# Mutating a nanobody against a stress-response A/B barrel protein

The target is a stress-response A/B barrel domain-containing protein from Nautiliaceae, and the binder is a nanobody of 125 residues.

Target sequence: MIKHVVIFKTQKNAPLNEFKKRIEDLKIYIKEIKSIEVGIDIRFDKNPSDFCVITKVENIKDLEIYATHPKHLEVIEFIKPYIKERCVVDYEK

Starting nanobody: QVQLVESGGGVVQTGDSLMLSCTVSGHTDSILFSGWFRQTPRKQREFVAAILVFYDMAIYGNSVKGRFTVSRDNAKNMVYLRMNSLKPEDTAVYFCAVFVTPKGYFYKPEAYNYWGQGTQVTVSS

Computed backbone of the complex, before any changes:
Amino acid sequence: MIKHVVIFKTQKNAPLNEFKKRIEDLKIYIKEIKSIEVGIDIRFDKNPSDFCVITKVENIKDLEIYATHPKHLEVIEFIKPYIKERCVVDYEK
Amino acid sequence: QVQLVESGGGVVQTGDSLMLSCTVSGHTDSILFSGWFRQTPRKQREFVAAILVFYDMAIYGNSVKGRFTVSRDNAKNMVYLRMNSLKPEDTAVYFCAVFVTPKGYFYKPEAYNYWGQGTQVTVSS
């Protein structure tokens, strides 16, 4: 199993709840997703990020299928204008 | 709205390396994939390699995996294809292409909105 964890900083006007809905709904369309969760920051530390996406897939091949899936590309198009920074880690679990 | 110009093709020997370049100009902010396809006479365009721009993730066709490397230089608006261990079956016209609208799969030529004119690569025995 692989965990794909992405942390985003966004512009102030980013509709984070709409991001959460659209990203988590990918599970409906992309069978390779074992689990997907969006977390929105609640603590507001000194220099916080704004939201994260945690995606679980079987293997690297399934991560590629997820990342390149047309439904995922639609989500990328929706969020991209609001994204300032992106950090990623992929790890085995 | 996006213009693509390939360069670097030529005639080489089996086992040689070659690097193709693609200059990408125009409205580049919307690009989802930058990629390479190839075509031989009487055959359809075959997917070679692509980069998913948002992730900077390289993806390869099965016939070139391990031999070819696709990369980008964002500062120069360039896309590259480094081809190692070339074989006669790699002989083709190579096309640079970009995918800007999420209408299909990255490996399908029909999904790509803008294309270069192509550059010939010929690999002799």
């Amino acid at each position: 199993m692989i965990k794909h964890v992405v942390i985003f900083k966004t512009q102030k006007n980013a509709p984070l709840n709409e991001f959460k809905k659209r990203i988590e709904d990918l599970k409906i369309y992309i069978k390779e997703i074992k689990s997907i969760e969006v977390g929105i920051d609640i603590r507001f530390d000194k220099n916080p990020s704004d939201f994260c996406v945690i995606t679980k897939v079987e293997n690297i091949k399934d991560l590629e299928i997820y990342a390149t899936h047309p439904k995922h590309l639609e989500v990328i198009e929706f969020i991209k204008p609001y994204i300032k920074e992106r950090c990623v880690v992929d790890y085995e679990k | 709205q996006v213009q693509l110009v390939e360069s670097g093709g030529g005639v080489v020997q089996t086992g040689d390396s070659l690097m193709l370049s693609c200059t990408v100009s125009g409205h580049t902010d919307s690009i989802l994939f930058s990629g390479w396809f190839r075509q031989t006479p009487r055959k359809q365009r075959e997917f070679v390699a692509a980069i998913l721009v948002f992730y900077d993730m390289a993806i390869y066709g099965n016939s070139v995996k391990g031999r070819f490397t696709v990369s980008r230089d964002n500062a120069k608006n360039m896309v590259y294809l480094r081809m190692n261990s070339l074989k006669p079956e790699d002989t083709a016209v190579y096309f640079c292409a970009v995918f800007v609208t999420p209408k299909g799969y990255f490996y399908k030529p029909e999904a790509y909105n803008y294309w270069g004119q192509g550059t010939q690569v010929t690999v002799s025995s």

The site combines a largely helical stretch of the target, from L63 to K80, with the strand residues H4, V6, F8, R86 and V88. The nanobody meets it with all three CDR loops. Numbering runs sequentially along each chain and follows no antibody scheme.

Each round makes one mutation in the baseline, meaning the best design so far. The structures and binding effects may be plausible, but all are computed and none is measured.

## Round 1: F54I

In the F54I variant, the predicted interaction with the target is weakened. F54 in CDR2 lies against the target's F8, I76, I79, K80 and R86, spanning helix and strands. Isoleucine keeps only I76, and the binder's Y55 and M57 lose their contacts with target H4 and A67, respectively. A shorter, branched side chain probably cannot bridge this space, so F54 stays.

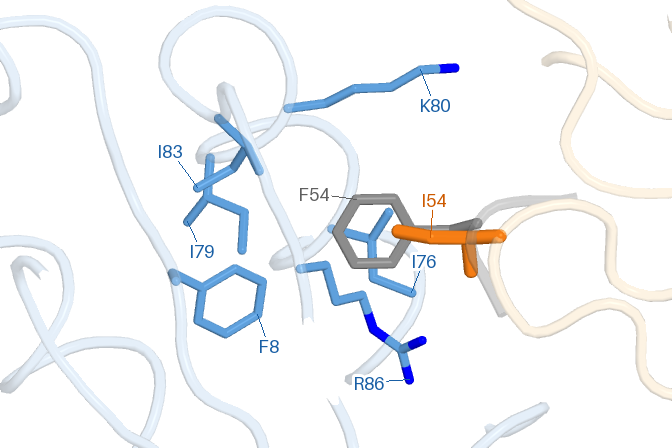
F54I beside target F8, I76, I79, K80 and R86, with the old side chain gray, the new one orange and target residues blue. The close-ups each come from a single predicted structure, whose polar contacts are dashed; the description keeps to bonds found in a majority of the models.

## Round 2: P102Y

P102Y, when placed in the baseline, shifts predicted binding unfavorably. Proline and tyrosine at this CDR3 position both rest on the target's L73, E74 and E77, so the contacts do not explain the loss. Proline's constrained backbone may help shape the loop, and it is retained.

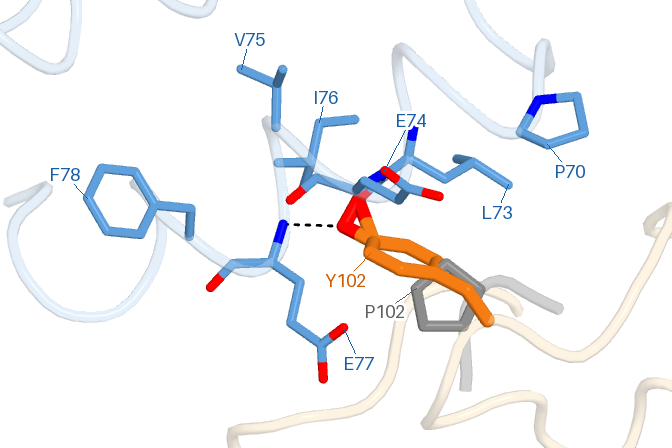
P102Y with the target helix around L73, E74 and E77.

## Round 3: F99P

With F99P, the binder's predicted affinity falls sharply. F99 in CDR3 sits against target L73, whereas the proline variant cannot be placed on the target with confidence. Proline removes the ring, but also takes away a backbone NH and restricts the chain, which could distort the base of the loop. The baseline is unchanged.

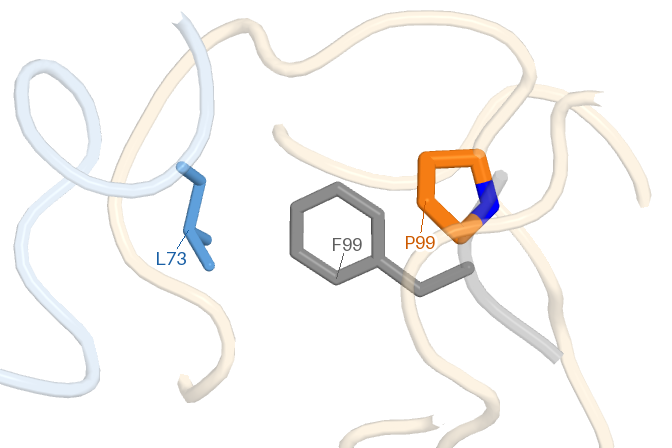
F99P next to target L73.

## Round 4: G104D

If we introduce G104D, we see steady binding in the model. G104 in CDR3 only grazes the target's P70 and L73, and aspartate just brushes P70. This edge of the interface seems to have room for a charged side chain without offering it a partner. Glycine is kept.

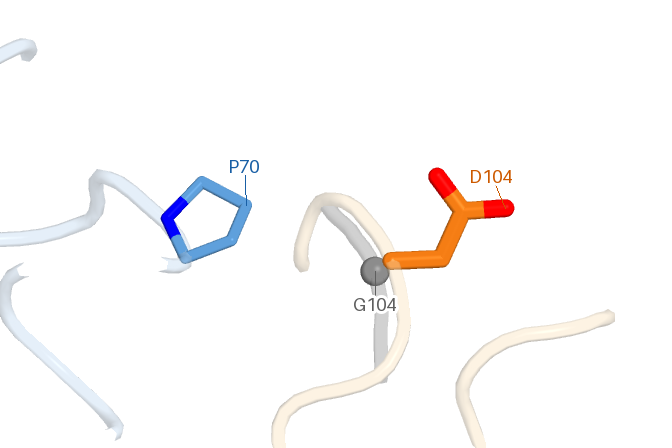
G104D near target P70.

## Round 5: L52W

The binder bearing L52W is predicted to engage the target far less tightly than the baseline does. L52 in CDR2 nestles against target A67, and with tryptophan no reliable bound arrangement emerges. An alanine lets a partner come close to the helix, and the indole may simply be too large for that fit. L52 stays.

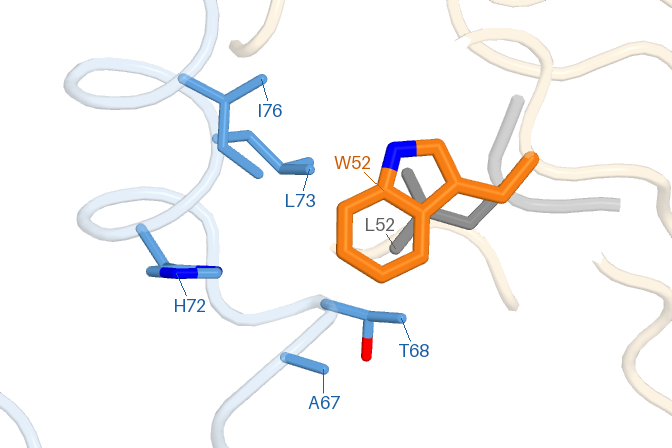
L52W among target A67, T68, H72, L73 and I76.

## Round 6: L32F

Consider L32F. Relative to the baseline, computed affinity is neither raised nor lowered. L32 in CDR1 makes glancing contact with the target's L73 and I76, while phenylalanine settles against both and reaches E77. The fuller contact brings no evident gain, and the mutation is not carried forward.

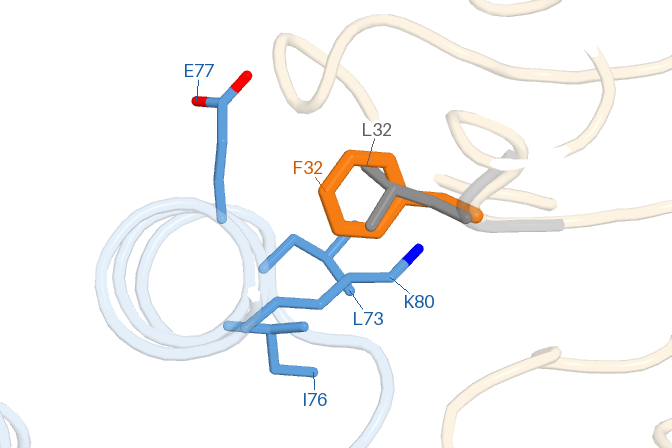
L32F facing target L73, I76, E77 and K80.

## Round 7: L32K

In the L32K variant, the modelled interaction is greatly weakened. Leucine's light touch on target L73 and I76 gives way to a complex too uncertain to interpret. Since leucine and phenylalanine are both accepted, I suspect the cost lies in putting a charge beside this nonpolar patch, even with target E77 nearby. The baseline keeps L32.

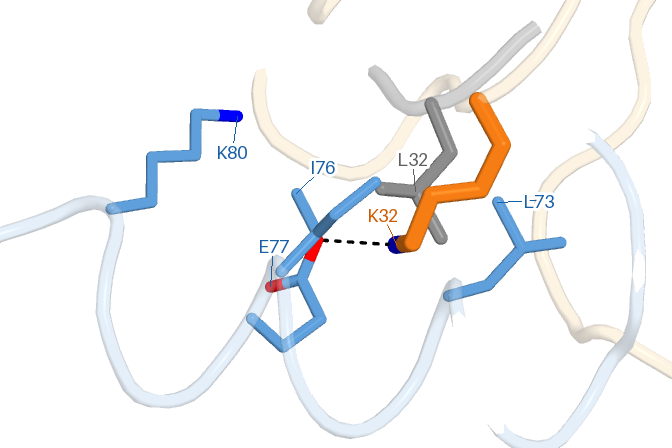
L32K alongside target L73, I76, E77 and K80.

## Round 8: S30Q

Placed in the baseline, S30Q leaves predicted binding about where it was. S30 in CDR1 skims target K80, and glutamine finds no lasting contact. Either polar side chain probably faces mostly solvent, so little is at stake. Serine remains.

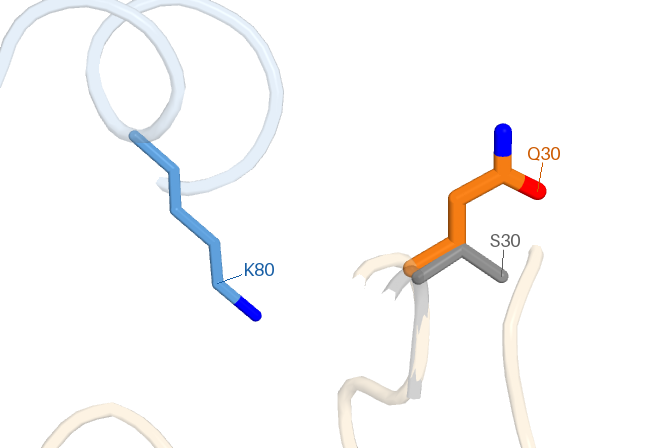
S30Q near target K80.

## Round 9: Y55F

Y55F removes a hydroxyl from CDR2, and the binder's predicted affinity rises. Tyrosine hydrogen-bonds to target H4 and lies against H4, A67, H72 and R86. Phenylalanine keeps H72 and trades the others for the target's strand residues V6 and V88.

A plain aromatic ring suits those valines and avoids the cost of stripping water from a hydroxyl, which may outweigh the lost hydrogen bond. Y55F joins the baseline.

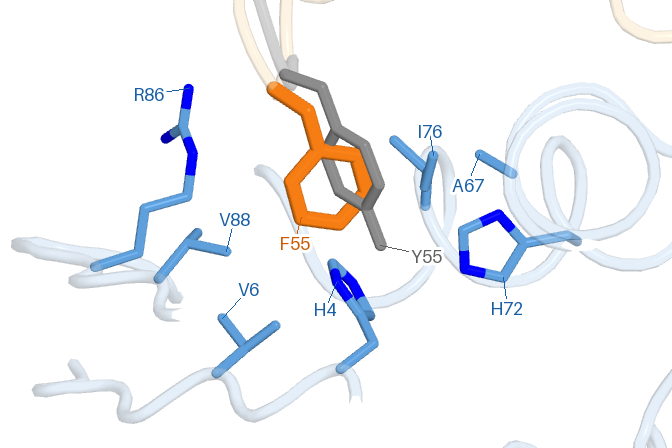
Y55F amid target H4, V6, A67, H72, R86 and V88.

## Round 10: F106H

If we introduce F106H, the prediction is tighter binding. Both rings at this CDR3 position lean on target T68, so no change of partner accounts for the gain. The smaller, more polar histidine may be a better neighbor for a threonine, though no hydrogen bond is evident. The baseline now carries Y55F and F106H.

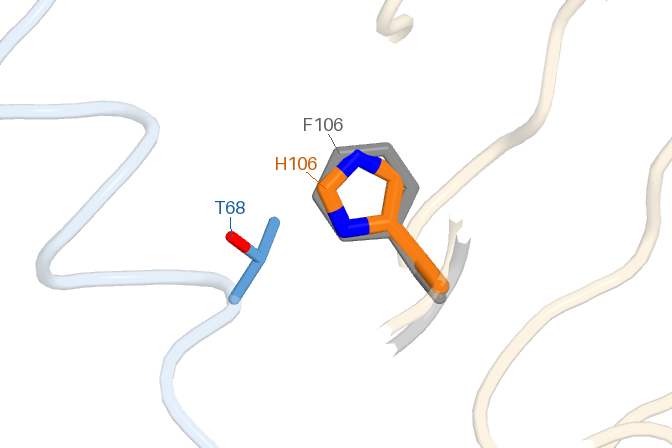
F106H beside target T68.

## Round 11: F54N

The binder bearing F54N is expected to hold the target much less tightly than the baseline does. Here F54 contacts target F8, I76, I79, K80 and R86, with a backbone hydrogen bond to R86 as well. Asparagine retains only K80, and the binder's F55 shifts from target V6 and V88 toward I76 and R86.

Together with F54I, this suggests that the position needs both bulk and hydrophobic surface. F54 is kept.

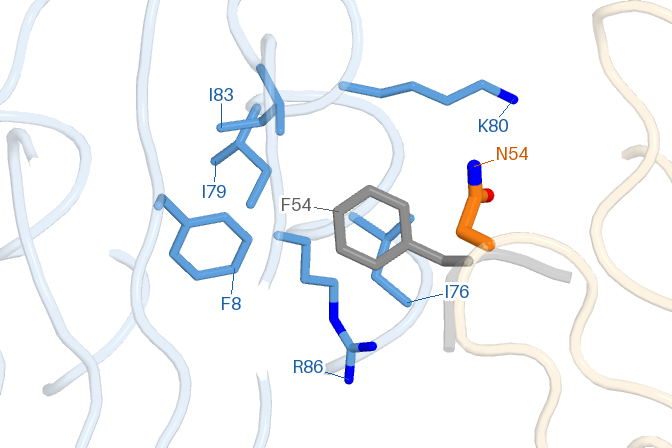
F54N among target F8, I76, I79, K80, I83 and R86.

## Round 12: M57I

Consider M57I, which lowers predicted affinity relative to the baseline. M57 in CDR2 rests on target A67, which isoleucine scarcely reaches. The binder's F55 also leaves target V88 and picks up I76 and R86. Methionine's long, flexible chain probably follows the helix surface better than a branched one, and it stays.

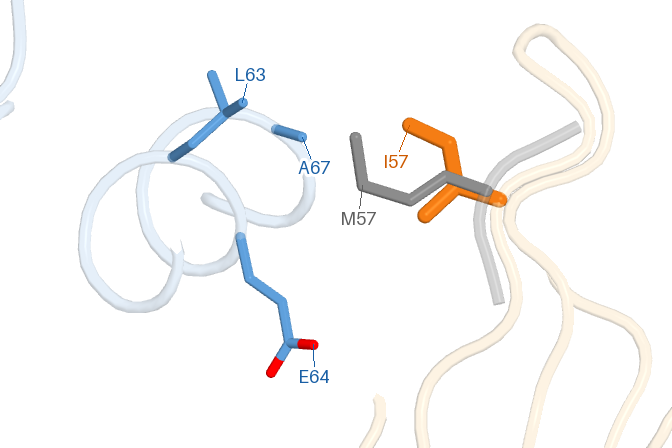
M57I by target L63, E64 and A67.

## Round 13: P109E

In the P109E variant, the predicted interaction is preserved. Neither proline nor glutamate at this CDR3 position makes a persistent contact with the target. The loop apparently tolerates both the charge and the freer backbone, but nothing is gained and P109 remains.

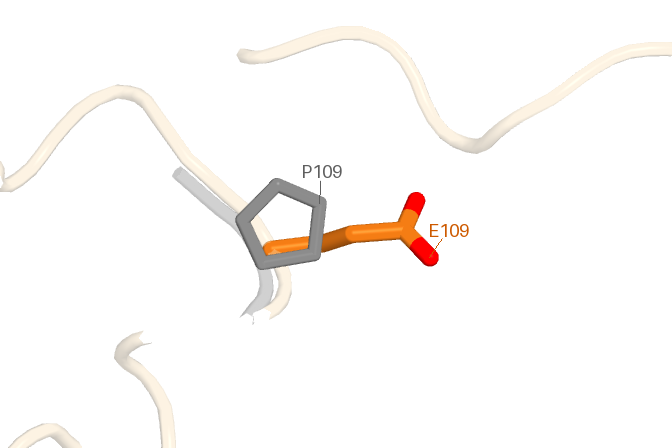
P109E, with no target residue close enough to be drawn.

## Round 14: F99K

F99K, set into the baseline, leaves computed binding essentially where it was. Lysine only grazes target L73, where phenylalanine sat snugly. Elsewhere, the binder's F55 exchanges target V6 and V88 for A67 and R86, and its I59 gains target E64.

The ring at position 99 thus looks dispensable, at least in this baseline, which points to the backbone as the likelier trouble with F99P. Lysine is not adopted.

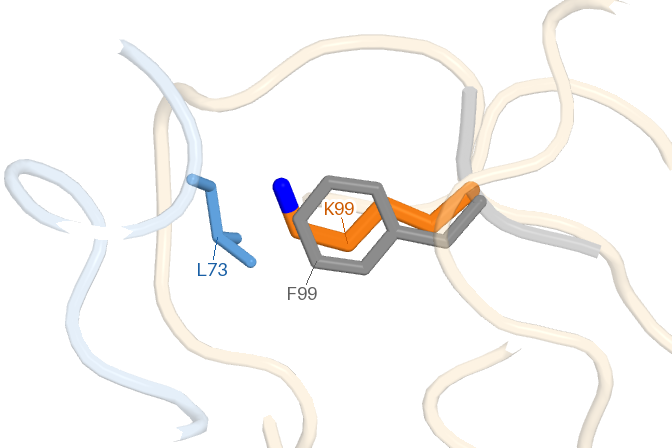
F99K next to target L73.

## Round 15: Y105R

When the binder is modified by Y105R, its predicted affinity holds steady. Tyrosine and arginine at this CDR3 position both cover target P70. Arginine's aliphatic stem and flat guanidinium can plausibly stand in for a ring against proline. The baseline keeps tyrosine.

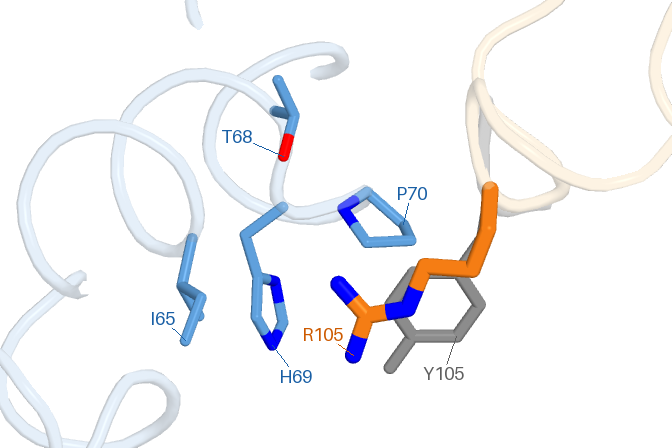
Y105R with target I65, T68, H69 and P70.

## Round 16: T101S

If we introduce T101S, modelled binding stays level. Neither side chain at this CDR3 position holds a stable contact with the target, and threonine's extra methyl seems to matter little to the loop. T101 is retained.

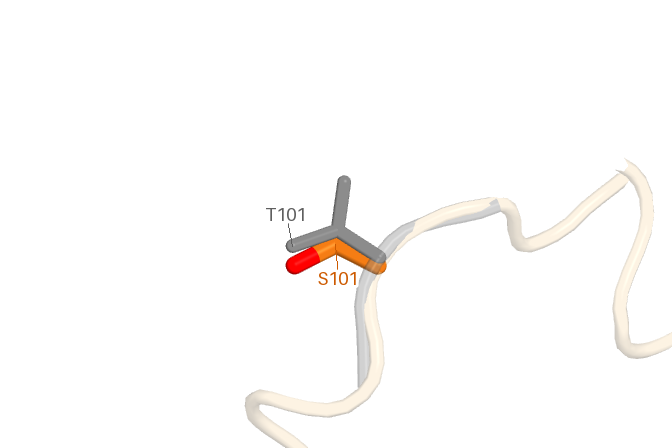
T101S, with no target residue near enough to appear.

## Round 17: L52I

The binder bearing L52I is predicted to engage the target far less tightly than the baseline. Isoleucine keeps target A67 and adds T68, while the binder's F55 loses target V6 and V88. Those valine contacts also vanish in F99K with no net penalty, so the contacts alone do not explain so large a drop.

Read alongside L52W, the result suggests a strict demand on shape, where even moving a branch is costly. Leucine stays.

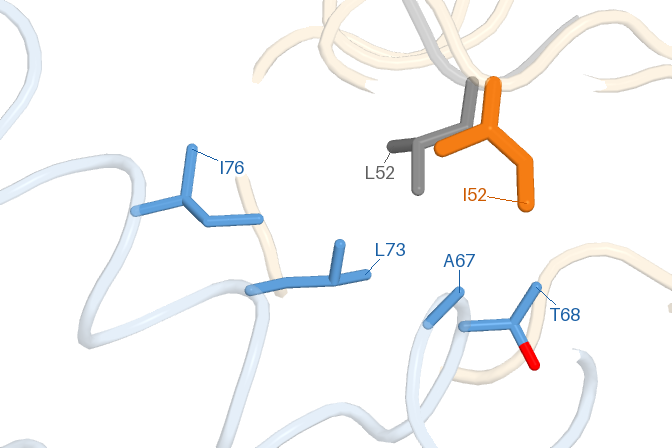
L52I among target A67, T68, L73 and I76.

## Round 18: M57H

Consider M57H. Against the baseline, predicted affinity is greatly lowered. Histidine gives up methionine's contact with target A67 and merely brushes E64. The binder's F54 loses both its packing and its backbone hydrogen bond with target R86 while gaining I83, and F55 moves off target V6 toward I76 and R86.

As with M57I, a poorer fit at A67 accompanies changes further along CDR2, so methionine may help seat the whole loop. M57 is kept.

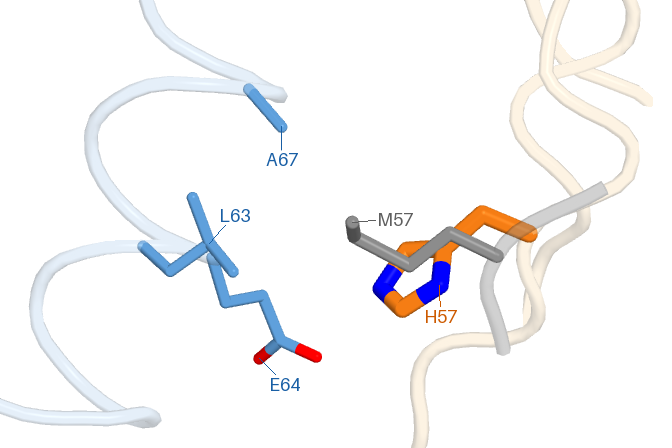
M57H by target L63, E64 and A67.

## The final design: Y55F and F106H

The best design overall carries Y55F and F106H, each of which improves predicted binding in its own round. It is predicted to bind far better than the starting nanobody, with moderate confidence in the modelled interface.

Final sequence: QVQLVESGGGVVQTGDSLMLSCTVSGHTDSILFSGWFRQTPRKQREFVAAILVFFDMAIYGNSVKGRFTVSRDNAKNMVYLRMNSLKPEDTAVYFCAVFVTPKGYHYKPEAYNYWGQGTQVTVSS

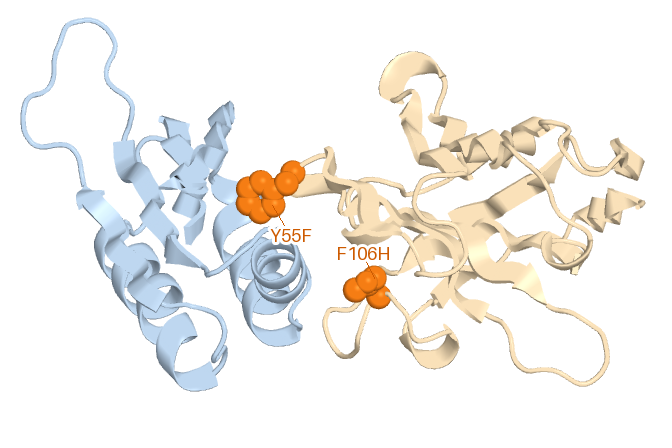
The whole final complex, with the target pale blue, the binder pale orange and the side chains of F55 and H106 as orange spheres.

## What this target wants from a binder

The predictions favor a hydrophobic, closely fitted CDR2. Phenylalanine at 54 spans the target's F8, I76, I79, K80 and R86, and phenylalanine at 55, preferred to tyrosine, meets V6, H72 and V88. Against target A67, they favor leucine at 52 and flexible methionine at 57.

Around that core, they favor histidine over phenylalanine at 106 against target T68, proline at 102 over target L73, E74 and E77, and a nonpolar residue at 32. The binder's D29 makes a backbone hydrogen bond to target K80, F33 lies on target T68 and L73, and I59 also meets T68, but these positions are untested. Positions 30, 99, 101, 104, 105 and 109 each accept a polar or charged replacement without predicted gain.

The changes to avoid, on these predictions, are smaller side chains at 54, extra bulk or β-branching at 52, isoleucine or histidine at 57, lysine at 32, proline at 99 and tyrosine at 102. Added contact alone is a poor guide, since L32F and L52I each touch more of the target at the mutated position and neither improves predicted binding.